The target is a nucleotidyltransferase domain-containing protein from Thermoproteaceae: MSYKVPGLEEFPWADYSVEFAILFGSRAGGRLVKGDWDIAVWLSDQDKYADLLTALAKFLNVREELIDLIPLNYRLPCVLIIEIFRHRPVYVRDIERYLDIRFRLQNPCIDFFISRRVLGLGEPPWRL

The starting binder is an antibody Fv: VH: QVQLVQSGAEVKKPGASVKVSCKGSGYSFQFYGIHWVRQAPGQRLEWIGEISPLYGYTRYNQKFKGRVTLTVDISASTAYMELSSLRSEDTAVYYCARDDGQEFMLEIWGQGTLVTVSS VL: DVVMTQSPLSLPVTPGEPASISCRSSQSLLQFSPSDDLNWYLQKPGQSPQLLIYGVSNRASGVPDRFSGSGSGTDFTLKISRVEAEDVGVYYCMQSGEELPTFGQGTKVEIK

Predicted starting complex, target first:
């Protein structure tokens, strides 16, 4: 279960070439009073990272170092992919593109999970 | 202006090592992968490996049998390729190229570094 | 390893006329990905390679629309609708959907 941060859906994600954004980690669960904002984004223009980070910090009224802004690509480790995609996005520009990217990231890692359980290798390496 | 600038030409003897540098400028270095590609005289381009600074990802062409090591220095915005146990067949121009990891395209290339291995 | 085979290897052209370069993979690129990861590069004399086409048919930024790519699976084509003098050089296809990215042999395009 994850909590929505009021107003984060109202952030102007499209102005920064964001295709979708997901709040994850401790703040998505509503447990954290102090700590980092974990936000994953698919940036079609990755050079907008710094401008996006600054804008998010202003919008959330926090210092930039309290935001862990994770730019997504097809080189992400599976532990991170699985954690991020447990949460619904706070923003999606195009649902078909989001689903395509999500499945291309997620499916190899799901197959990895199934193989580990079948081979007796235990639970996924990340959680909590 | 986004660019990759490589270190200068090198002449080496067989059995030595070479370390080629690739300095990125005009962009956020840690968010993009660096690929290494070589071209022997009159030959096709040959992929050597890649490194992604942000996620610690590396991948190598096994043809080089562990003779290649890719590293980065994020604070210097510089990638390095070290090739050891050089042979005359390693004589080539070595290129670095930037990959965004989303479209798998090498849009930005360094100028190339000639490595000559001769006895 | 996926072997990429280009034809022709040498292509003399007359300026203003069309040109076509073929690239064939030893295995279907769709076998490893739901999309073909096939790129085209041009290496002009004395220069580094430059990206022309990515993902079979998408032109890179700044590439003129006289360049077009097509194909799927194992057979891919780069077309130049009207060759210009600045188009001379060696054209390479590259697949990146397999564990080891591989390039074709190159097609040398030169003015007659």
């Amino acid at each position: 279960m994850s909590y929505k941060v009021p107003g984060l859906e109202e952030f102007p994600w499209a102005d920064y070439s964001v295709e979708f954004a997901i709040l994850f980690g401790s703040r998505a669960g509503g447990r954290l009073v102090k700590g980092d904002w974990d936000i994953a984004v698919w940036l079609s223009d990755q050079d907008k990272y710094a401008d996006l980070l600054t804008a998010l910090a202003k919008f959330l009224n926090v210092r930039e170092e309290l935001i862990d802004l994770i730019p997504l690509n097809y080189r992400l480790p599976c532990v991170l992919i699985i954690e991020i995609f447990r949460h619904r996005p706070v923003y999606v520009r195009d649902i078909e593109r989001y689903l395509d990217i999500r499945f291309r990231l997620q499916n190899p890692c799901i197959d990895f999970f199934i193989s580990r359980r079948v081979l007796g290798l235990g639970e996924p390496p990340w959680r909590l | 202006q986004v660019q990759l600038v490589q270190s200068g030409a090198e002449v080496k003897k067989p059995g030595a090592s070479v370390k080629v540098s690739c300095k990125g400028s005009g962009y956020s270095f840690q968010f993009y992968g660096i690929h290494w590609v070589r071209q022997a005289p009159g030959q096709r381009l040959e992929w050597i490996g890649e490194i992604s600074p942000l996620y610690g990802y590396t991948r190598y062409n096994q043809k080089f049998k562990g003779r290649v090591t890719l590293t980065v220095d994020i604070s210097a915005s510089t990638a390095y390729m070290e090739l050891s146990s050089l042979r005359s067949e390693d004589t080539a121009v070595y290129y670095c190229a930037r990959d965004d990891g989303q479209e798998f395209m090498l849009e930005i290339w360094g100028q190339g570094t000639l490595v000559t291995v001769s006895s | 390893d996926v072997v990429m085979t280009q034809s022709p290897l040498s292509l003399p052209v007359t300026p203003g006329e069309p040109a076509s370069i073929s690239c064939r993979s030893s295995q279907s690129l769709l076998q490893f990905s739901p999309s073909d990861d096939l790129n085209w590069y041009l290496q002009k004399p004395g220069q580094s390679p430059q990206l022309l086409i990515y993902g079979v048919s998408n032109r890179a930024s700044g590439v003129p629309d006289r360049f077009s790519g097509s194909g799927s699976g194992t057979d891919f084509t780069l077309k130049i609708s009207r060759v210009e003098a600045e188009d001379v050089g060696v054209y390479y296809c590259m697949q990146s959907g397999e564990e080891l990215p591989t390039f074709g042999q190159g097609t040398k395009v030169e003015i007659k």

Binder residues are marked HC (heavy chain) or LC (light chain), and unmarked residues belong to the target. Numbering is sequential along each chain.

The site centers on the target segment from P71 to P77, which passes from a strand into a loop. In CDR-H3, HC G101 makes a backbone-to-backbone hydrogen bond with Y74, while HC Q102 lies against W42 and N73 and bonds to the backbone of L43 and L72. HC E50 forms a salt bridge with R75. CDR-H1 meets the helical residues Q46, D47 and Y49, and LC P34 rests against R104 on another helix.

All structures and changes in binding are computational predictions, unconfirmed by measurement. Each step mutates the best design so far, called the baseline, and is compared with it.

## Step 1: HC 100 and 101

The pair HC D100->E and HC G101->A ranks far lower. Both original residues hydrogen-bond through their backbones, to Q46 and Y74 respectively, and the variant cannot be placed reliably on the target. Glycine permits close approach and unusual backbone angles, so even an added methyl group may disturb this loop.

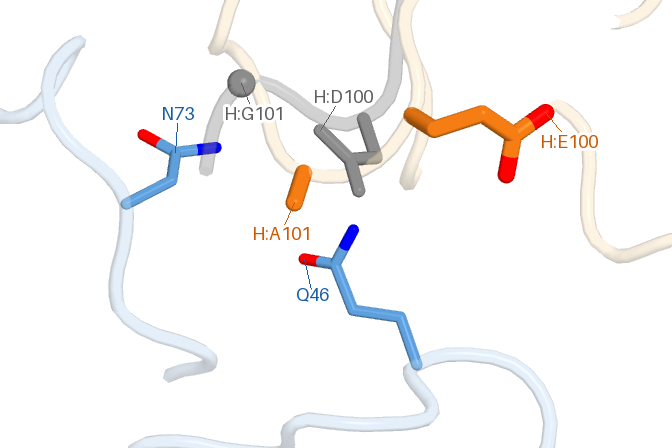
HC G101->A and HC D100->E are overlaid on the baseline pose near Q46 and N73, with old side chains gray, new ones orange and target residues blue. The close-ups each come from a single predicted structure, whose polar contacts are dashed; some don't hold up in repeat predictions, and the text doesn't count them.

## Step 2: HC 28 and 103

The calculation strongly disfavors HC S28->I with HC E103->D. The serine only grazes D47 and the glutamate only grazes R97, yet no dependable complex emerges after the mutations. Such marginal contacts do not explain the loss.

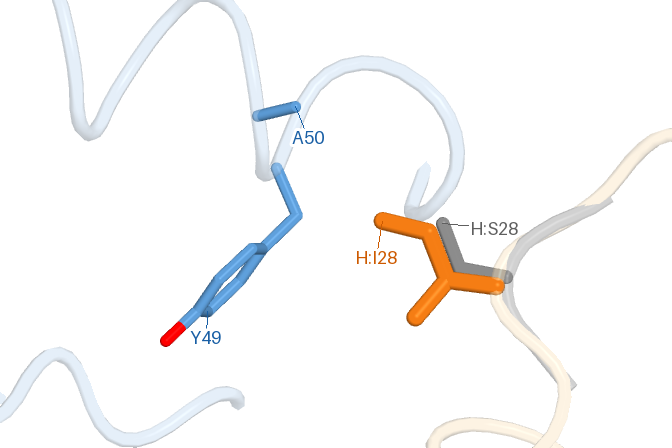
HC S28->I is overlaid on the baseline pose beside Y49 and A50.

## Step 3: HC 55 and LC 35

HC Y55->F with LC S35->Y is far inferior by the score. HC Y55 lies against L76 and P77 and hydrogen-bonds to the P71 backbone, whereas LC S35 hardly reaches R104. Phenylalanine lacks the hydroxyl for that bond, which may contribute to the variant's uncertain placement.

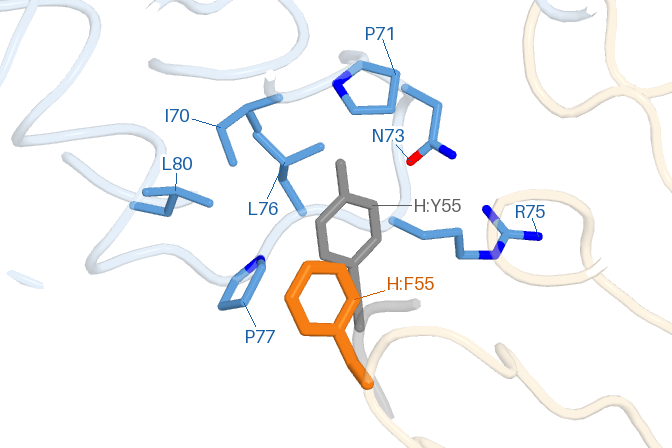
HC Y55->F is shown on the baseline pose among P71, R75, L76 and P77.

## Step 4: HC 27, 32, 100 and 101

Together, HC Y27->R, HC Y32->N, HC D100->L and HC G101->S rank far lower. In the baseline, HC Y32 contacts Q46 and hydrogen-bonds to D47, which HC Y27 just brushes. The variant has no reliable binding mode, perhaps because it gives up both the HC Y32 ring and the glycine that pairs with Y74.

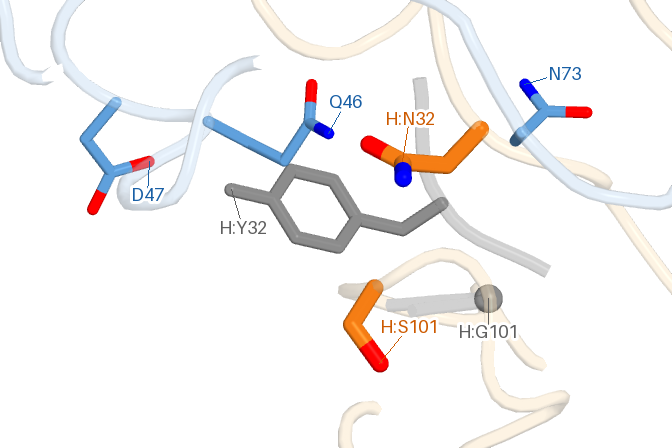
HC G101->S and HC Y32->N appear with Q46, D47 and N73.

## Step 5: HC 33 and LC 35

HC G33->L with LC S35->Y is favored by the calculation. The glycine has no persistent target contact, but leucine reaches R75. The tyrosine turns a glancing contact with R104 into packing, and HC F104 now meets R104 too.

Arginine offers a hydrocarbon stem and a flat guanidinium group, so it can pack with aliphatic and aromatic partners despite its charge. Either mutation may supply the gain, and both enter the baseline.

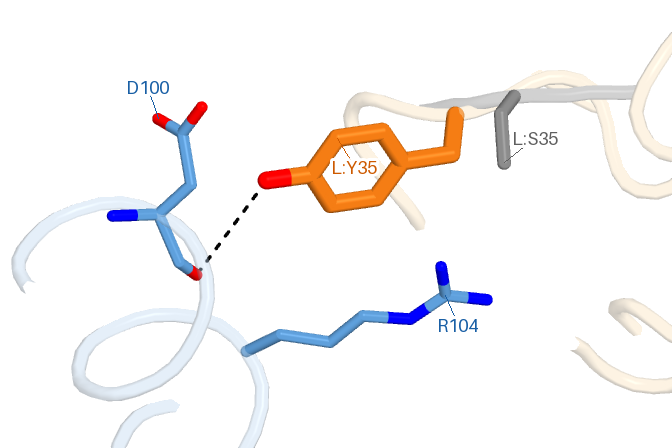
LC S35->Y is shown beside target D100 and R104.

## Step 6: HC 31 and 55

Combining HC F31->Y with HC Y55->M gives a far inferior score. HC F31 sits against Q46, Y49 and P71, and HC Y55 against L76 and P77. The variant yields no trustworthy complex. Adding a hydroxyl to one ring or replacing the other with a flexible chain could spoil this fit.

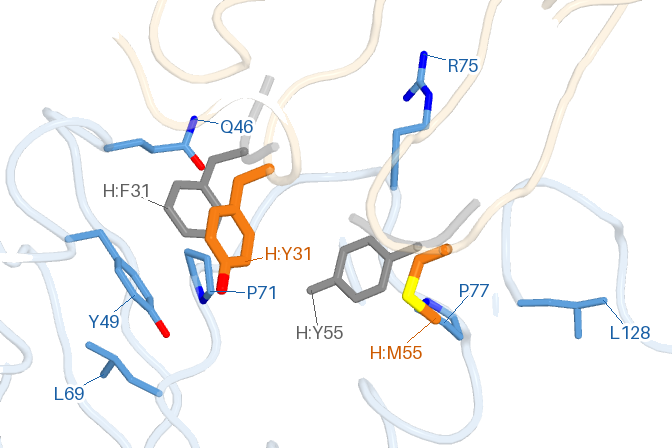
HC F31->Y and HC Y55->M are overlaid on the baseline pose near Q46, Y49, P71 and P77.

## Step 7: HC 28 and 55, LC 35

The set HC S28->R, HC Y55->L and LC Y35->Q ranks lower. The binder shifts, and HC R28 trades the serine's hydrogen bonds with D47 for a salt bridge to D68, a bond to the L69 backbone and contact with Y49. HC L55 keeps P77 but exchanges L76 for W126, while HC F31 leaves Q46 and Y49 for I70, N73 and L76. LC Q35 loses the packing against R104. The new contacts apparently do not repay those surrendered.

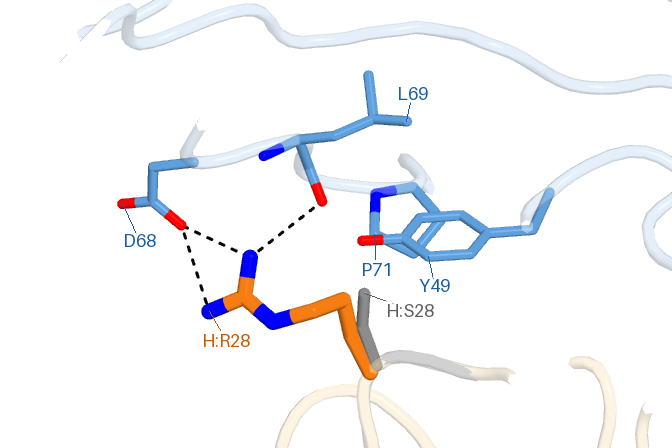
HC S28->R appears near Y49, D68 and L69, with the old binder laid onto the new pose.

## Step 8: HC 50 and 55

HC E50->W and HC Y55->V are strongly disfavored as a pair. Tryptophan cannot reproduce the glutamate's salt bridge to R75, and valine offers L76 and P77 much less surface than tyrosine does. Either change could explain why no convincing complex is found.

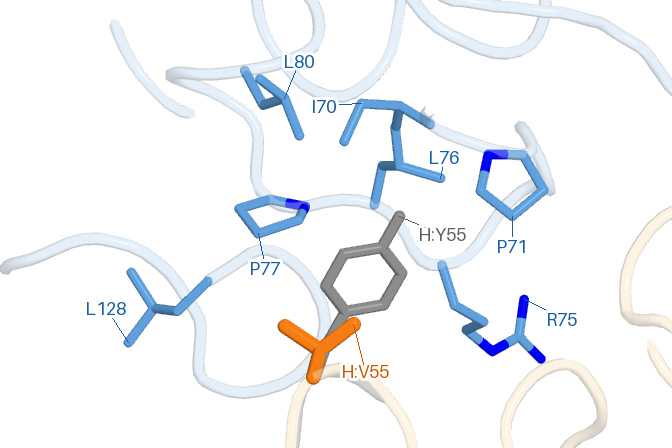
HC Y55->V is overlaid on the baseline pose among P71, R75, L76 and P77.

## Step 9: HC 50, 57 and 102, LC 37

A variant carrying HC E50->W, HC Y57->W, HC Q102->N and LC D37->W ranks far lower. It removes the salt bridges from HC E50 to R75 and from LC D37 to R104, and enlarges the ring that meets R75 and W126. Asparagine may also be too short to reach the L43 and L72 backbone. With the placement unresolved, these effects cannot be separated.

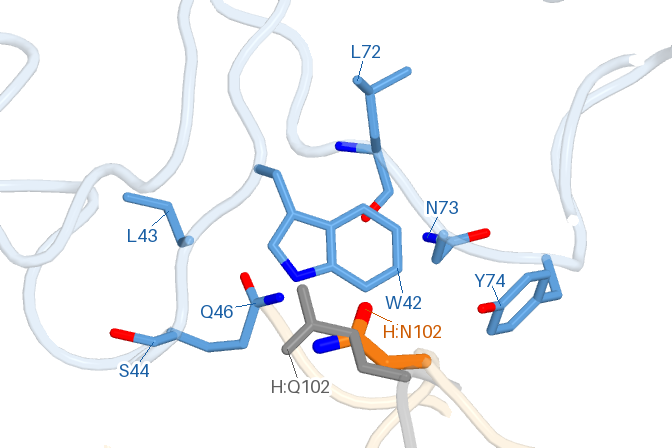
HC Q102->N is shown with W42, L43, L72 and N73.

## Step 10: HC 100 to 102, LC 35

The calculation heavily disfavors HC D100->Y, HC G101->Y, HC Q102->F and LC Y35->W together. The original heavy-chain residues hydrogen-bond to Q46, Y74, L43 and L72, and LC Y35 covers R104. The variant has no credible pose. Consecutive aromatic rings probably crowd the loop, and phenylalanine cannot make the bonds of a glutamine amide.

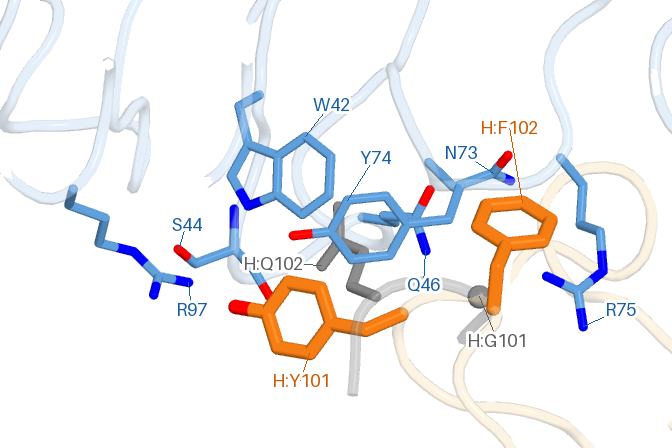
HC Q102->F and HC G101->Y are placed on the baseline pose near W42, N73 and Y74.

## Step 11: HC 101 and LC 35

HC G101->V with LC Y35->W is far inferior by the score. The mutations affect the backbone pairing with Y74 and the packing against R104, and leave the complex ill defined. Every replacement of HC G101 so far accompanies a large loss, suggesting little tolerance for a side chain there, although the tryptophan may contribute.

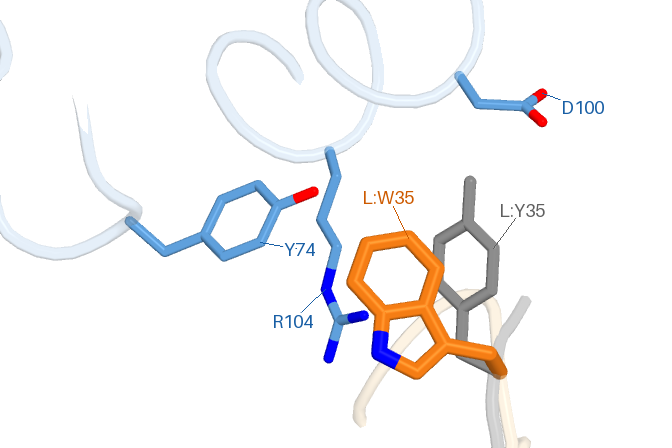
LC Y35->W is overlaid on the baseline pose beside target Y74, D100 and R104.

## Step 12: HC 103, LC 33 and 101

With HC E103->D, LC S33->Y and LC P101->D, the design ranks higher. Where the serine only skims R104, LC Y33 lies against F103, R104 and N107 and hydrogen-bonds to the backbone of F103 and R104. HC D103 gives up a salt bridge to R97, and LC position 101 has no lasting target contact before or after.

The tyrosine, offering both a ring and a hydroxyl to the helix, is the likeliest source of the gain, though it is not tested alone. All three mutations are carried forward.

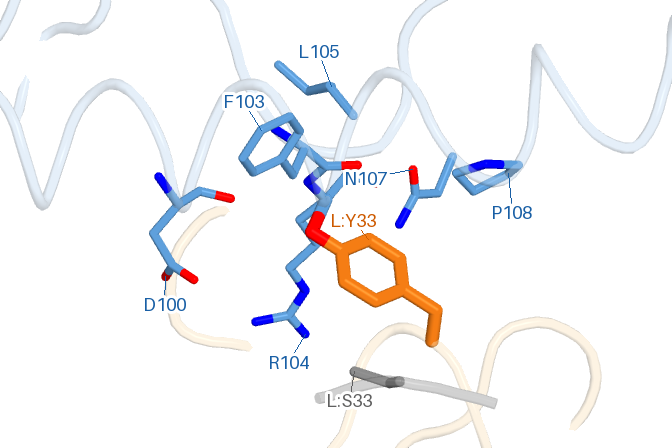
LC S33->Y is shown against F103, R104, N107 and P108.

## Step 13: HC 55 and 102, LC 32

HC Y55->H, HC Q102->N and LC F32->R together rank far lower. The first alters the ring against L76, and the second shortens the side chain that bonds to L43 and L72. No reliable complex results. Because LC F32 has no regular contact to lose, suspicion falls mainly on the heavy-chain mutations.

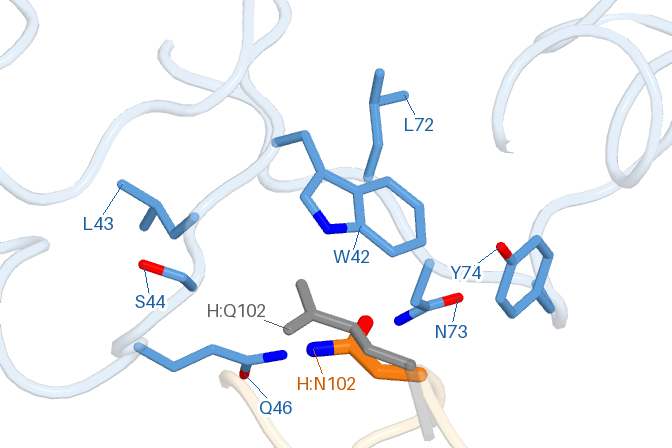
HC Q102->N appears among W42, L43, L72, N73 and Y74.

## Step 14: HC 31, 54 and 100, LC 33

The combination HC F31->W, HC L54->M, HC D100->N and LC Y33->E ranks about level with the baseline and is not kept. HC W31 retains Y49 and P71, exchanges Q46 for I70 and adds a hydrogen bond to Y49. HC R98 gains a salt bridge to D47, and HC N100 preserves the backbone bond to Q46.

However, LC E33 loses nearly all the tyrosine's helix contacts, HC M54 loses a faint contact with P71, and HC F104 leaves R104. Gains and losses plausibly cancel.

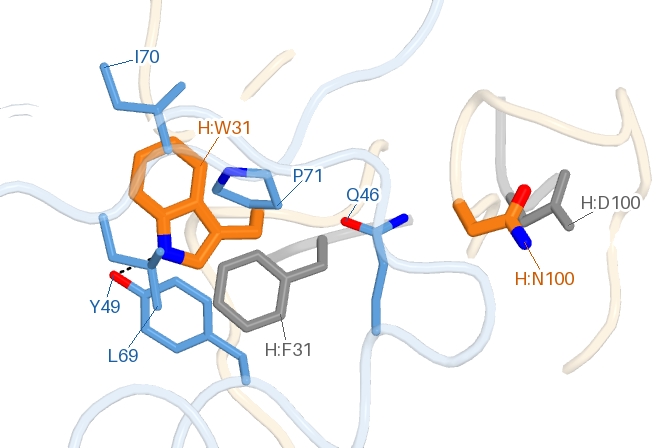
HC F31->W and HC D100->N are shown with Q46, Y49, I70 and P71.

## Step 15: HC 54 and 104, LC 32 and 37

The set HC L54->F, HC F104->L, LC F32->R and LC D37->F is superior by the score and enters the baseline. HC F54 packs against Y49 and P71, where leucine scarcely reaches P71. HC L104 keeps Y74 and exchanges R104 for R75. LC R32 engages the target where phenylalanine does not, contacting P108 and bonding through its backbone to N107.

LC F37 trades the salt bridge to R104 for packing against Y74. LC Y33 also gains Y74, and LC P34 gains F103. Enclosing the Y74 ring may outweigh the lost charge pair, but the credit belongs to the group.

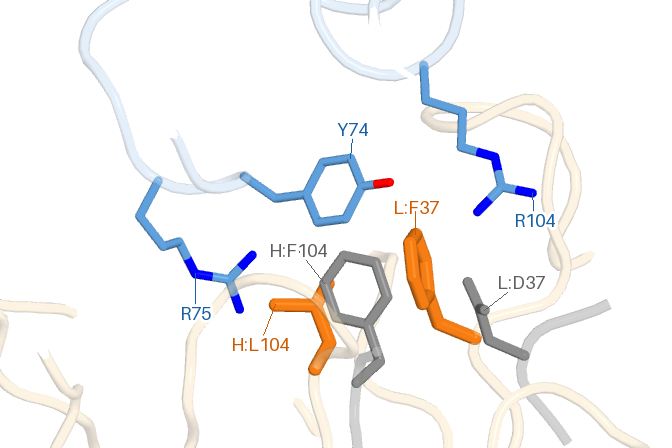
HC F104->L and LC D37->F appear with Y74, R75 and R104.

## Step 16: HC 59 and 104

HC R59->Y with HC L104->D is strongly disfavored. The first mutation removes a positive charge near R75, leaving a tyrosine that just grazes W126. The second forms salt bridges to R75 and R104, but the leucine's packing against Y74 and R75 disappears, and LC Y33 loses Y74 as well. A plausible reading is that the salt bridges cannot pay for lost packing and for stripping water from a carboxylate.

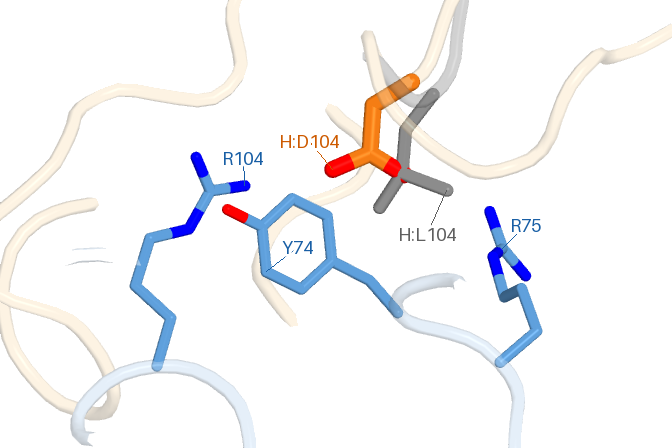
HC L104->D is shown beside Y74, R75 and R104.

## Step 17: HC 27, 59, 100 and 104

Introducing HC Y27->F, HC R59->Y, HC D100->N and HC L104->Y gives a far lower rank. HC F27 still brushes D47, and HC N100 keeps the bond to Q46. HC Y59 only skims R75, while HC Y104 holds Y74 but loses R75. LC Y33 again leaves Y74, and LC R32 loses its bond to N107.

The larger residue at HC 104 may displace CDR-L1. However, this step and the previous one share HC R59->Y, so losing that arginine could itself be costly.

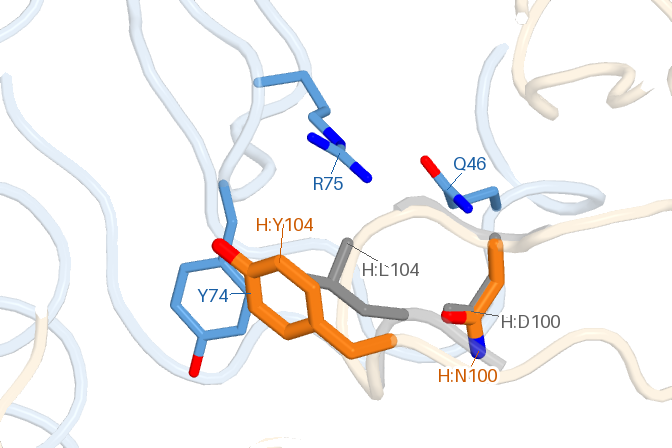
HC L104->Y and HC D100->N appear with Q46, Y74 and R75.

## The resulting design

The best design comes from step 15. It ranks far higher than the start, and its interface is predicted with confidence. It carries HC G33->L, HC L54->F, HC E103->D and HC F104->L, along with LC F32->R, LC S33->Y, LC S35->Y, LC D37->F and LC P101->D.

Its sequence is: VH: QVQLVQSGAEVKKPGASVKVSCKGSGYSFQFYLIHWVRQAPGQRLEWIGEISPFYGYTRYNQKFKGRVTLTVDISASTAYMELSSLRSEDTAVYYCARDDGQDLMLEIWGQGTLVTVSS VL: DVVMTQSPLSLPVTPGEPASISCRSSQSLLQRYPYDFLNWYLQKPGQSPQLLIYGVSNRASGVPDRFSGSGSGTDFTLKISRVEAEDVGVYYCMQSGEELDTFGQGTKVEIK

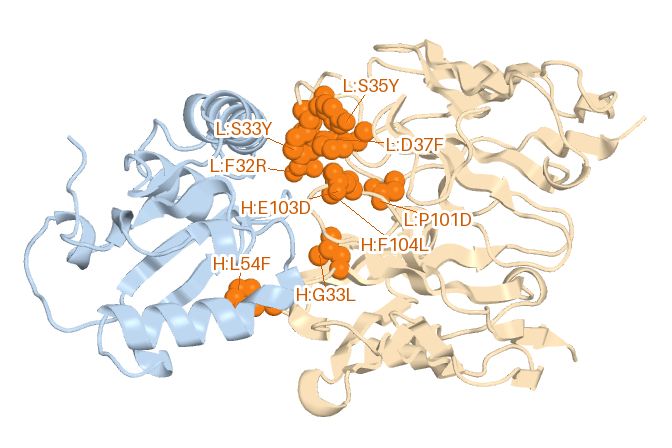
The final complex shows the target in pale blue and the binder in pale orange, with side chains that differ from the start as orange spheres.

## What this target wants

The predictions favor a preserved hydrogen-bonding core: glycine at HC 101 against the Y74 backbone, glutamine at HC 102 reaching L43 and L72, and glutamate at HC 50 paired with R75. Around it they favor aromatic rings at HC 31, 32 and 54 over Q46, D47, Y49 and P71, with serine at HC 28 bonding to D47 and tyrosines at HC 55 and 57 along P71, R75 and L76.

The predicted gains accompany added packing around that core. The favored arrangement surrounds Y74 with leucine at HC 104, tyrosine at LC 33 and phenylalanine at LC 37, while LC R32, LC P34 and LC Y35 cover the helix from F103 to P108.

The calculation disfavors variants that add a side chain at HC 101, replace HC Q102 or HC Y55, put tryptophan at HC 50 or LC 35, or combine HC R59->Y with aspartate or tyrosine at HC 104. Since every step changes several residues, these preferences are inferred from combinations. Across them, extra salt bridges alone do not ensure stronger predicted binding, and the favored designs extend packing while leaving the core residues in place.